The target was hemopexin from Eurotiales, possibly a single domain of the protein.

Target sequence: MVDAAFYQEDIQEGYFFAGRKYARVKWTPYGSEETRTWGPVPIKDYWGSLNKAGFGTVEAVLPVDGATTEFYFFHGSSVARIKFTPKAGDDSITDGPLKITEKWKCLAGKGFDTVDVTLAVPGKTNEAYFFKGTRYVRLNVVDDRIVYGPANVVDEWPGLAKAGFDSIQASIPIPKDKAKLPGETYFFKGDKYVRVQVIASKPDVLTWGPYKLDDYWKTLDWL

Starting minibinder sequence: RLSDPEDDALLAASVLYRLEEAEEGDPDARAYLMNFLAMPDDFEELREEVRRRLAEAGLGDDD

Predicted starting complex, target first:
């Protein structure tokens, strides 16, 4: 299964994390063309910043709004902000590691001591969805403020619910310049994936799937 | 769920775009529209337009 994924805009590739390994993938949304451009290789061999933070696995990754080379990486109850130049081997920690609920005090006591998925809210500056188990929350990650929730995925994400996704394990948004519909995002659970249109104040709409990962994501055969 | 007129407009534009594709025979666009029609949200005028145009194209759900 996919543990975490994120899109790197500067090279137009997705990073995919599973267990102690990661890979990069370049693919054409809505098509079948895809290439694994790097890996799978051990995280510890290529991410000095994650080694320094004690992150042997990656459970979620959130882009820093306005900074294409900075991301929050999540492991257990901890988060670290990491800056890296793609393919350069120059990754460094710019904040943390610290507890998720110390970085975002608005999450304290809400059941988000650990996080399964983080996803930037399409079209909403500095806002993210955090998912844990069958629940999610929408927060402003700069202001440290809950915007909505916590709430149940099945109650507020009818597109995911229709696909049988009462929880998710990873997500990767389709970049704005390649998305057929605004907010289209891949979601992964177990051996399956879906595409869903995510518009912040509207119920999500299922656009594709659920389908087995093995049938469509050949570049992820190392999971 | 918060209300935002810009988000309303994004969804409406998406629906109208997919409606044109469904009328041209795209089955994925039709499936999207059926999923939109099943949503618990408002948009009653847009929903009626979608139903009407799908029916005119012979793509309605009959129920």
């Amino acid at each position: 299964m996919v543990d975490a994924a994120f899109y790197q805009e500067d090279i137009q590739e997705g990073y995919f994390f599973a267990g102690r390994k990661y890979a990069r993938v370049k693919w054409t949304p809505y098509g079948s063309e895809e290439t694994r451009t790097w890996g799978p290789v051990p995280i510890k061999d290529y991410w000095g910043s994650l080694n320094k933070a004690g992150f042997g696995t990656v459970e979620a990754v959130l882009p820093v709004d306005g900074a294409t080379t900075e991301f929050y990486f999540f492991h257990g109850s901890s988060v670290a902000r990491i800056k890296f130049t793609p393919k350069a081997g120059d990754d460094s920690i710019t904040d943390g590691p610290l507890k998720i609920t110390e970085k975002w005090k608005c999450l304290a006591g809400k059941g988000f001591d650990t996080v399964d998925v983080t996803l930037a809210v399409p079209g909403k500056t500095n806002e993210a969805y955090f998912f844990k188990g069958t629940r999610y929350v929408r927060l402003n990650v700069v202001d440290d403020r809950i915007v909505y929730g916590p709430a149940n995925v099945v109650d507020e994400w009818p597109g995911l619910a229709k696909a049988g996704f009462d929880s998710i394990q990873a997500s990767i948004p389709i970049p704005k310049d390649k998305a057929k519909l605004p907010g289209e995002t891949y979601f992964f659970k177990g051996d399956k994936y879906v595409r869903v249109q995510v518009i912040a104040s509207k119920p999500d709409v299922l656009t594709w799937g659920p389908y087995k990962l093995d049938d469509y994501w050949k570049t992820l055969d190392w999971l | 769920r918060l209300s935002d007129p810009e988000d309303d407009a994004l969804l409406a534009a998406s629906v109208l775009y997919r409606l044109e594709e469904a009328e041209e025979g795209d089955p994925d666009a039709r499936a999207y529209l059926m999923n939109f029609l099943a949503m618990p949200d408002d948009f009653e005028e847009l929903r009626e337009e979608v139903r009407r145009r799908l029916a005119e194209a012979g793509l309605g759900d009959d129920d």

The structures and binding effects described here were all model predictions, so experiments might show something different.

The first variant combined L2K and D41E and was predicted to be neutral. In the binder's N-terminal loop, Leu2 had only grazed target Val147 and Ser201, and lysine still grazed Ser201. The longer Glu41 kept the aspartate's salt bridge to target Lys202 and also rested against Pro203. Small contact gains and losses elsewhere seemed to cancel, and neither edit was kept.

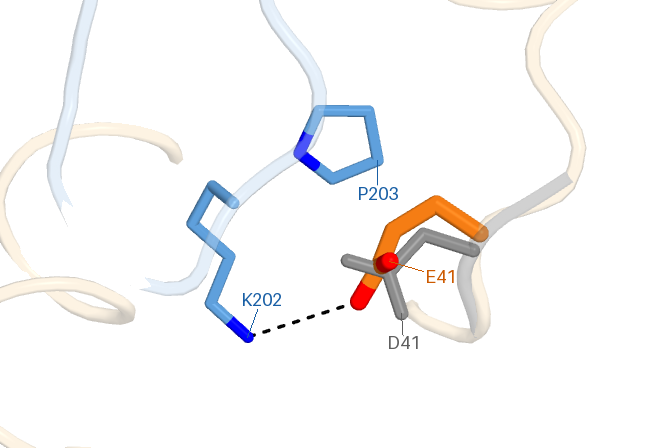
D41E beside target Lys202 and Pro203, with the old side chain in gray, the new one in orange and target residues in blue. Each close-up shows one of several predicted models, with close polar atoms joined by dashes; the text goes by what most predictions agree on, which may be fewer bonds.

Together, R1F, D8N, L11F and E21D ranked far worse than the parent sequence. In the binder's first helix, Asn8 reduced a salt bridge with target Lys202 to a hydrogen bond, and the shorter Asp21 lost the glutamate's bridge to target Lys180. Phe11 extended its reach to target Val205, while position 1 remained marginal. Binder Asp7 also lost its hydrogen bonds to target Ser201. Weaker polar pairing was a plausible cause, though no edit was isolated.

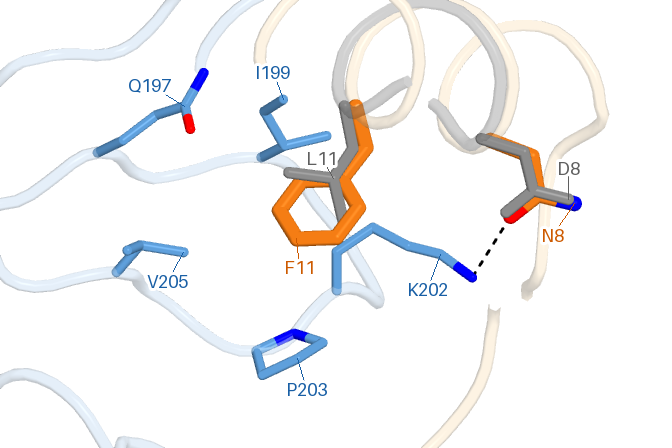
L11F and D8N near target Ile199, Lys202 and Val205.

D4N, R18A, Y32A and F43Y gave a large predicted loss, and the binder could no longer be placed reliably. In the parent sequence, Asp4 had paired with target Lys124, Arg18 had leaned on Leu181, and Phe43 on Lys202. Tyr32, in the second helix, had covered target Leu181, Val205 and Thr207 while hydrogen bonding to Gln197. Removing a charge and two large side chains probably cost more than was saved by ending the likely repulsion between Arg18 and target Lys180.

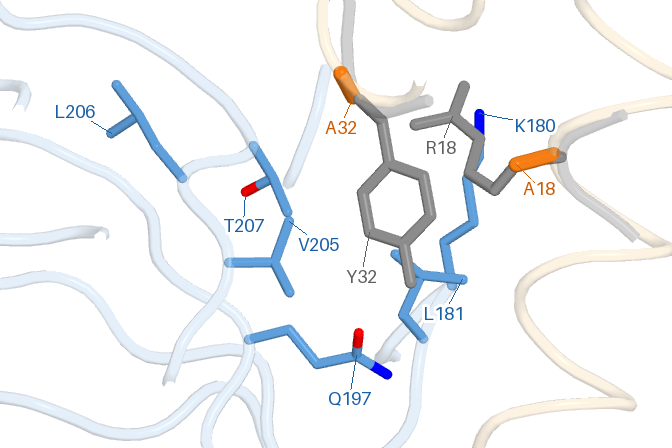
Y32A and R18A overlaid on the earlier pose, near target Lys180, Leu181, Gln197 and Val205.

The combination of L2V, D7M, L11M and Y32H was predicted to be strongly deleterious, with no dependable binding arrangement. Binder Asp7 had formed a salt bridge with target Lys124 and hydrogen bonds with Ser201, which methionine could not reproduce. Leu11 had nestled against target Ile199 and Lys202, and histidine offered a smaller, more polar ring than Tyr32. Any of these changes could have contributed.

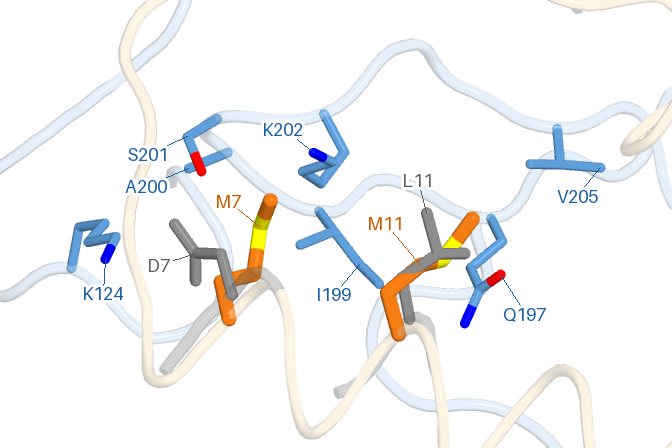
D7M and L11M overlaid on the earlier pose, near target Lys124, Ile199, Ser201 and Lys202.

S3E ranked level with the parent sequence and was not retained. Serine and glutamate both merely brushed target Ser201, so the added charge apparently found no partner.

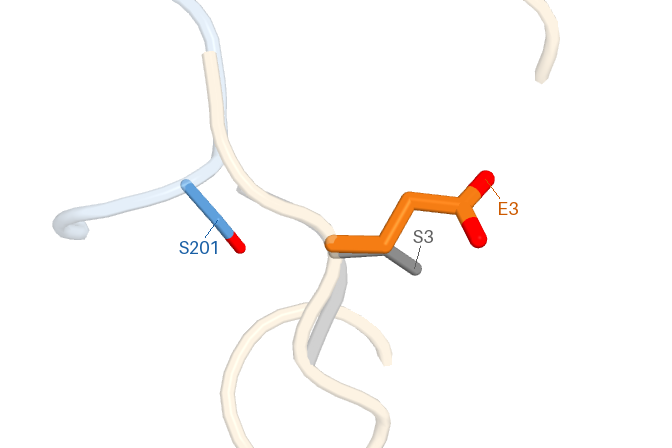
S3E beside target Ser201.

A variant carrying L2Y, L11D, Y17E and E21Y ranked far worse and had no well-defined position on the target. Aspartate put a charge where binder Leu11 had met the hydrophobic target Ile199. Glu17 removed a ring that had lain against target Lys180 and Leu181, and Tyr21 gave up the salt bridge to Lys180. The first helix probably lost both nonpolar and electrostatic fit.

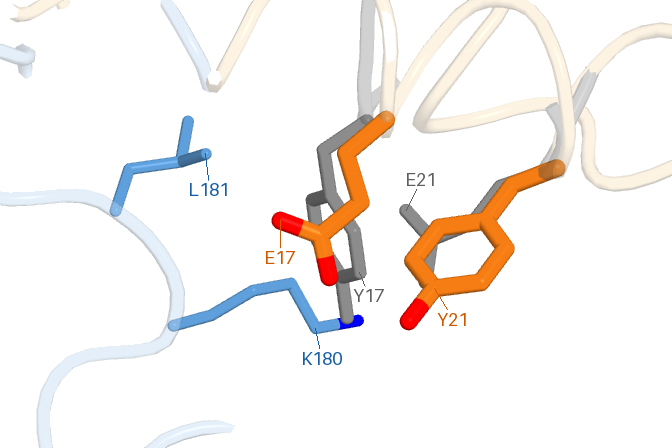
E21Y and Y17E overlaid on the earlier pose, beside target Lys180 and Leu181.

Y32K alone produced a large predicted loss, leaving the binder's placement uncertain. Tyrosine had supplied a broad ring for target Leu181, Val205 and Thr207, along with a hydrogen bond to Gln197. A flexible, charged lysine was presumably a poor match for this largely nonpolar patch. Losing Tyr32 might therefore have been enough to explain the earlier alanine and histidine variants too.

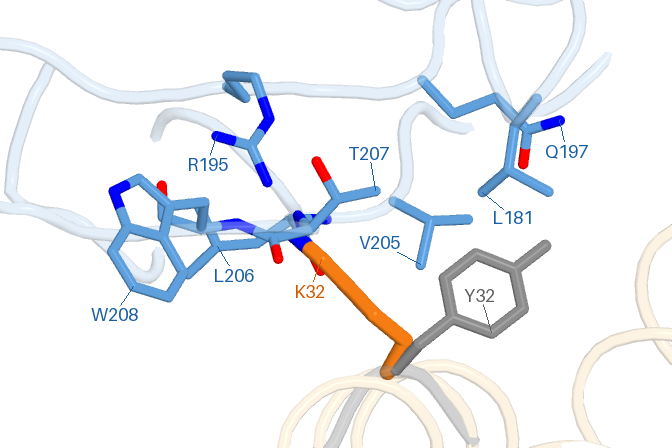
Y32K overlaid on the earlier pose, among target Leu181, Gln197, Val205 and Thr207.

Pairing L2G with A38E brought a predicted gain. Binder Ala38, in the second helix, had made no lasting contact, whereas glutamate formed a salt bridge with target Lys162. Gly2 itself touched little, but the backbones of binder Arg1 and Asp4 now hydrogen bonded to target Arg138 and Ser201, respectively. Glycine's flexibility may have let the terminus settle, although its contribution could not be separated from the new bridge. This variant became the parent sequence.

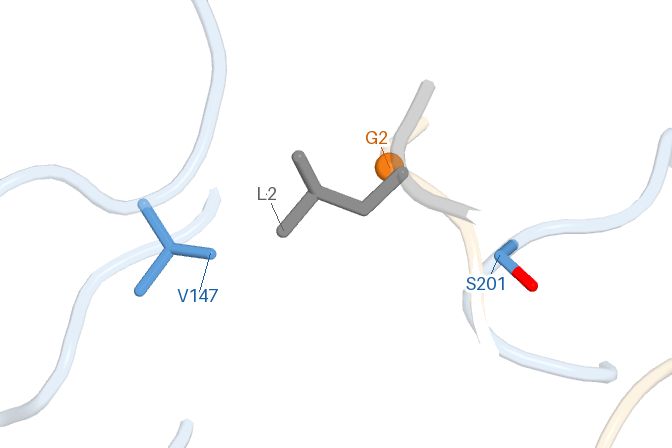
L2G near target Val147 and Ser201.

R1K, L11V, D28V and E38A together ranked far worse. Binder Arg1 had been tucked against target Ser201, Lys202 and Pro203, with a salt bridge to Glu156 and hydrogen bonds to Glu156 and Arg138. Lysine sustained none of these despite its matching charge, perhaps because it lacked arginine's flat, branched head. Ala38 also erased the bridge to target Lys162. The two valines kept their predecessors' partners, making positions 1 and 38 the likelier causes.

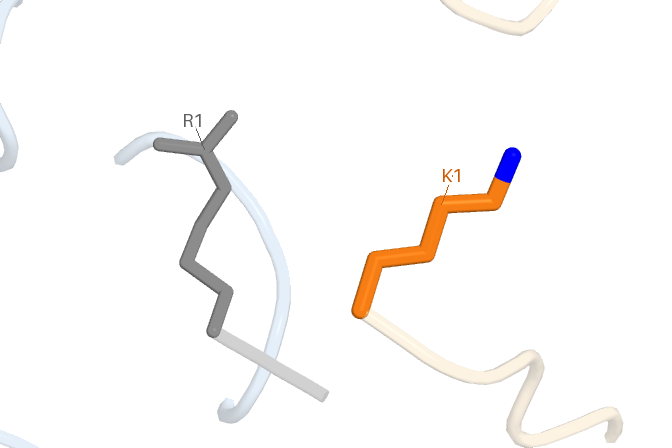
R1K, with the old binder overlaid on the new pose and no target residue near enough to draw.

S14A with D41T was predicted to be deleterious. Alanine exchanged binder Ser14's hydrogen bond to target Gln197 for a nonpolar contact with Pro182. Asp41 had only skimmed the target in this parent sequence, and threonine made no persistent contact. The missing serine hydroxyl was thus the more obvious, though unproven, explanation.

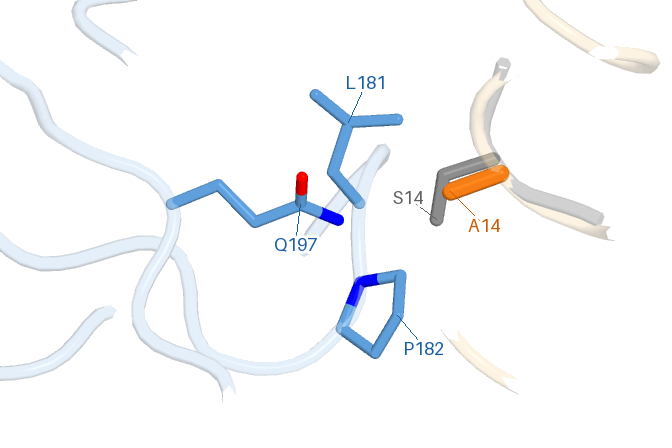
S14A near target Leu181, Pro182 and Gln197.

L10E left the ranking essentially unchanged and was not adopted. Binder Leu10 had rested on target Pro182, and glutamate touched both Pro182 and Ile199. Its methylene groups could presumably stand in for leucine without burying the charge.

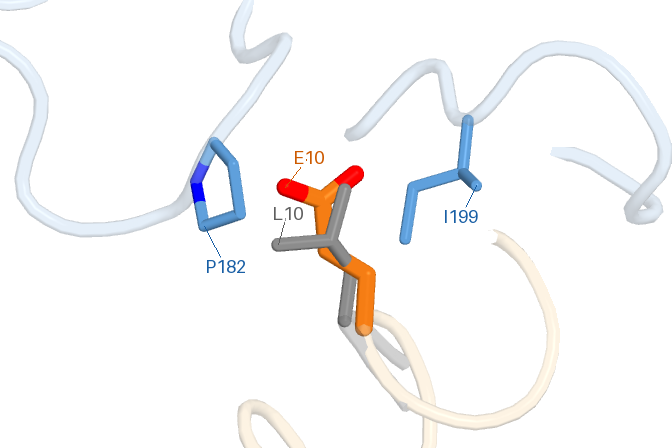
L10E beside target Pro182 and Ile199.

When L10E was joined by M34L, M39Q and F43M, the variant ranked better. Gln39, in the second helix, preserved methionine's contact with target Pro158 and used its amide to hydrogen bond to the backbone of Asp204. Leu34 stayed clear of the target, Met43 only grazed Lys202, and binder Asp42 gained a salt bridge to that lysine. Since L10E alone had been neutral, the new polar contacts were plausible sources of the gain, but no single edit could be credited. All four entered the parent sequence.

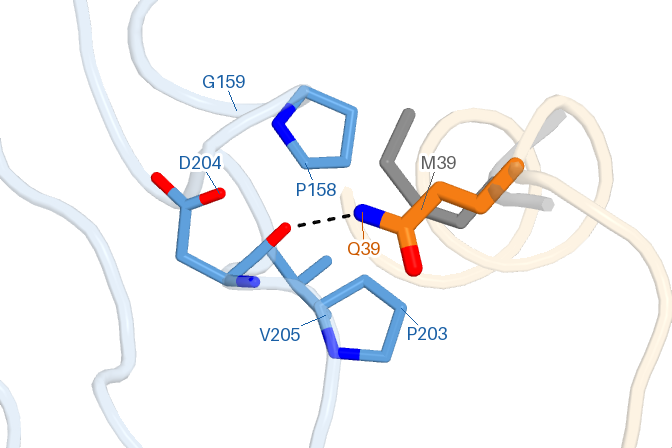
M39Q near target Pro158, Gly159 and Asp204.

E10I was neutral in the predictions, so glutamate stayed. Isoleucine met the same target residues, Pro182 and Ile199. With leucine, glutamate and isoleucine all tolerated, this binder position seemed indifferent to charge.

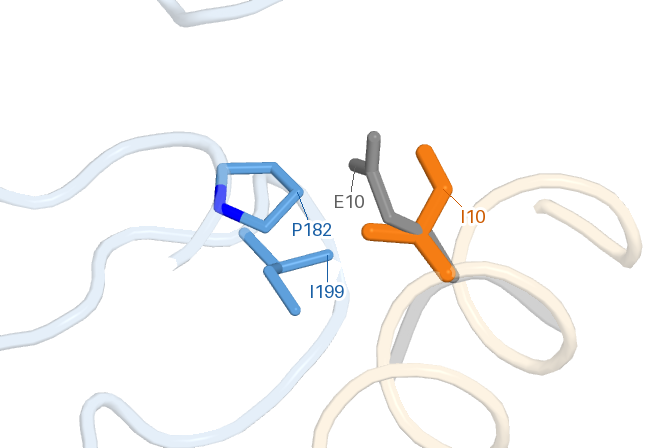
E10I beside target Pro182 and Ile199.

The conservative edit D4E ranked worse. Glutamate kept the salt bridge to target Lys124 but lost the backbone hydrogen bond to Ser201, and binder Arg1 lost hydrogen bonds to target Arg138 and Glu156. New contacts from binder Glu6 and Asn35 did not compensate. One extra methylene appeared sufficient to disturb the N-terminal loop.

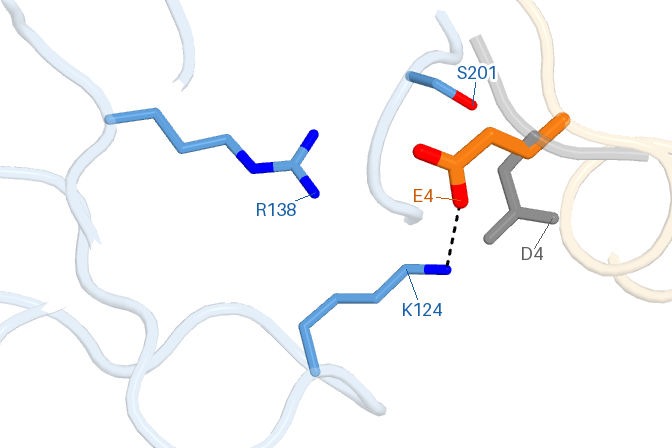
D4E near target Lys124, Arg138 and Ser201.

For G2L with D4Y, the predicted loss was large. Tyr4 lay against target Ser201 but had neither the aspartate's hydrogen bond to it nor the bridge to Lys124, although binder Glu6 picked up that lysine. Leu2 made only glancing contacts, and binder Arg1 again lost its backbone bond to target Arg138. This suggested that the loop fitted best with small residues at both positions.

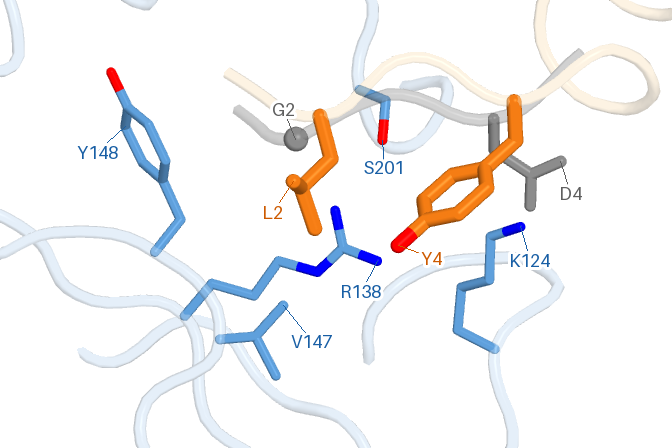
D4Y and G2L near target Lys124, Arg138, Val147 and Ser201.

Y32R and D42S were strongly deleterious in the predictions, and no trustworthy complex emerged. Arginine put a positive charge on the target's Leu181 and Val205 patch, as lysine had, while Ser42 could not maintain the salt bridge to target Lys202. Given the Y32K result, replacing the tyrosine probably sufficed.

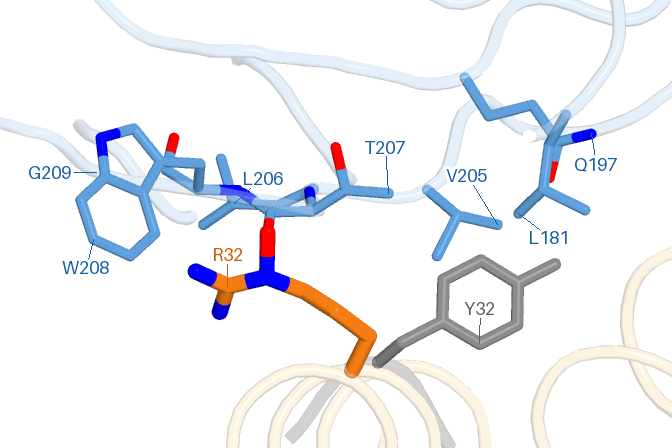
Y32R overlaid on the earlier pose, among target Leu181, Gln197, Val205 and Thr207.

P40V was predicted to be beneficial. Binder Pro40, in the loop after the second helix, had no consistent contact in this parent sequence, whereas valine sat against target Pro203. Binder Glu38 also nestled against target Lys162, and Gln39 moved its hydrogen bond from the backbone of target Asp204 to that of Leu206. Both the added nonpolar contact and release from proline's rigid backbone may have helped. The edit was kept.

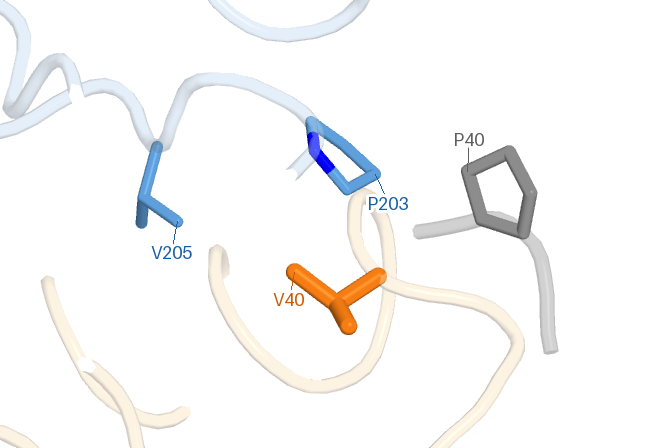
P40V near target Pro203 and Val205, with the old binder overlaid on the new pose.

The best design overall carried L2G, L10E, M34L, A38E, M39Q, P40V and F43M. It ranked far better than the start and had a confidently predicted interface.

Final sequence: RGSDPEDDAELAASVLYRLEEAEEGDPDARAYLLNFLEQVDDMEELREEVRRRLAEAGLGDDD

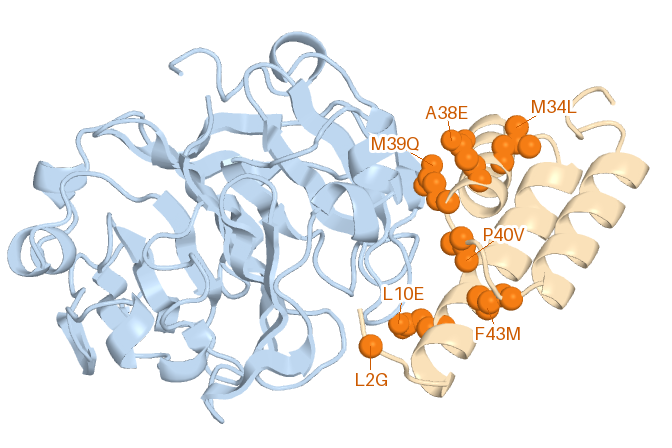
The final complex, with the target in pale blue, the binder in pale orange and side chains that differ from the start as orange spheres.

For this target, the predictions favored tyrosine at binder position 32, covering target Leu181, Val205 and Thr207 and hydrogen bonding to Gln197. Around it, they favored acids facing the target's lysines: binder Asp4 and Asp7 at Lys124, Asp8 and Asp42 at Lys202, and Glu38 at Lys162. Nonpolar contact came from binder Leu11 at target Ile199, Tyr17 and Arg18 at Leu181, and Val40 at Pro203, while binder Ser14, Asn35 and Gln39 supplied hydrogen bonds. At the N-terminus, the preferred arrangement was Arg1 paired with target Glu156, followed by a flexible Gly2. Binder positions 3 and 10 were tolerant.

Single edits supported the preferences for Tyr32, Asp4 and Val40, while the others rested on combined edits or modelled contacts. The predictions argued against replacing Tyr32, especially with a positive residue, against lengthening Asp4, and, less directly, against removing the acids that paired with the target's lysines.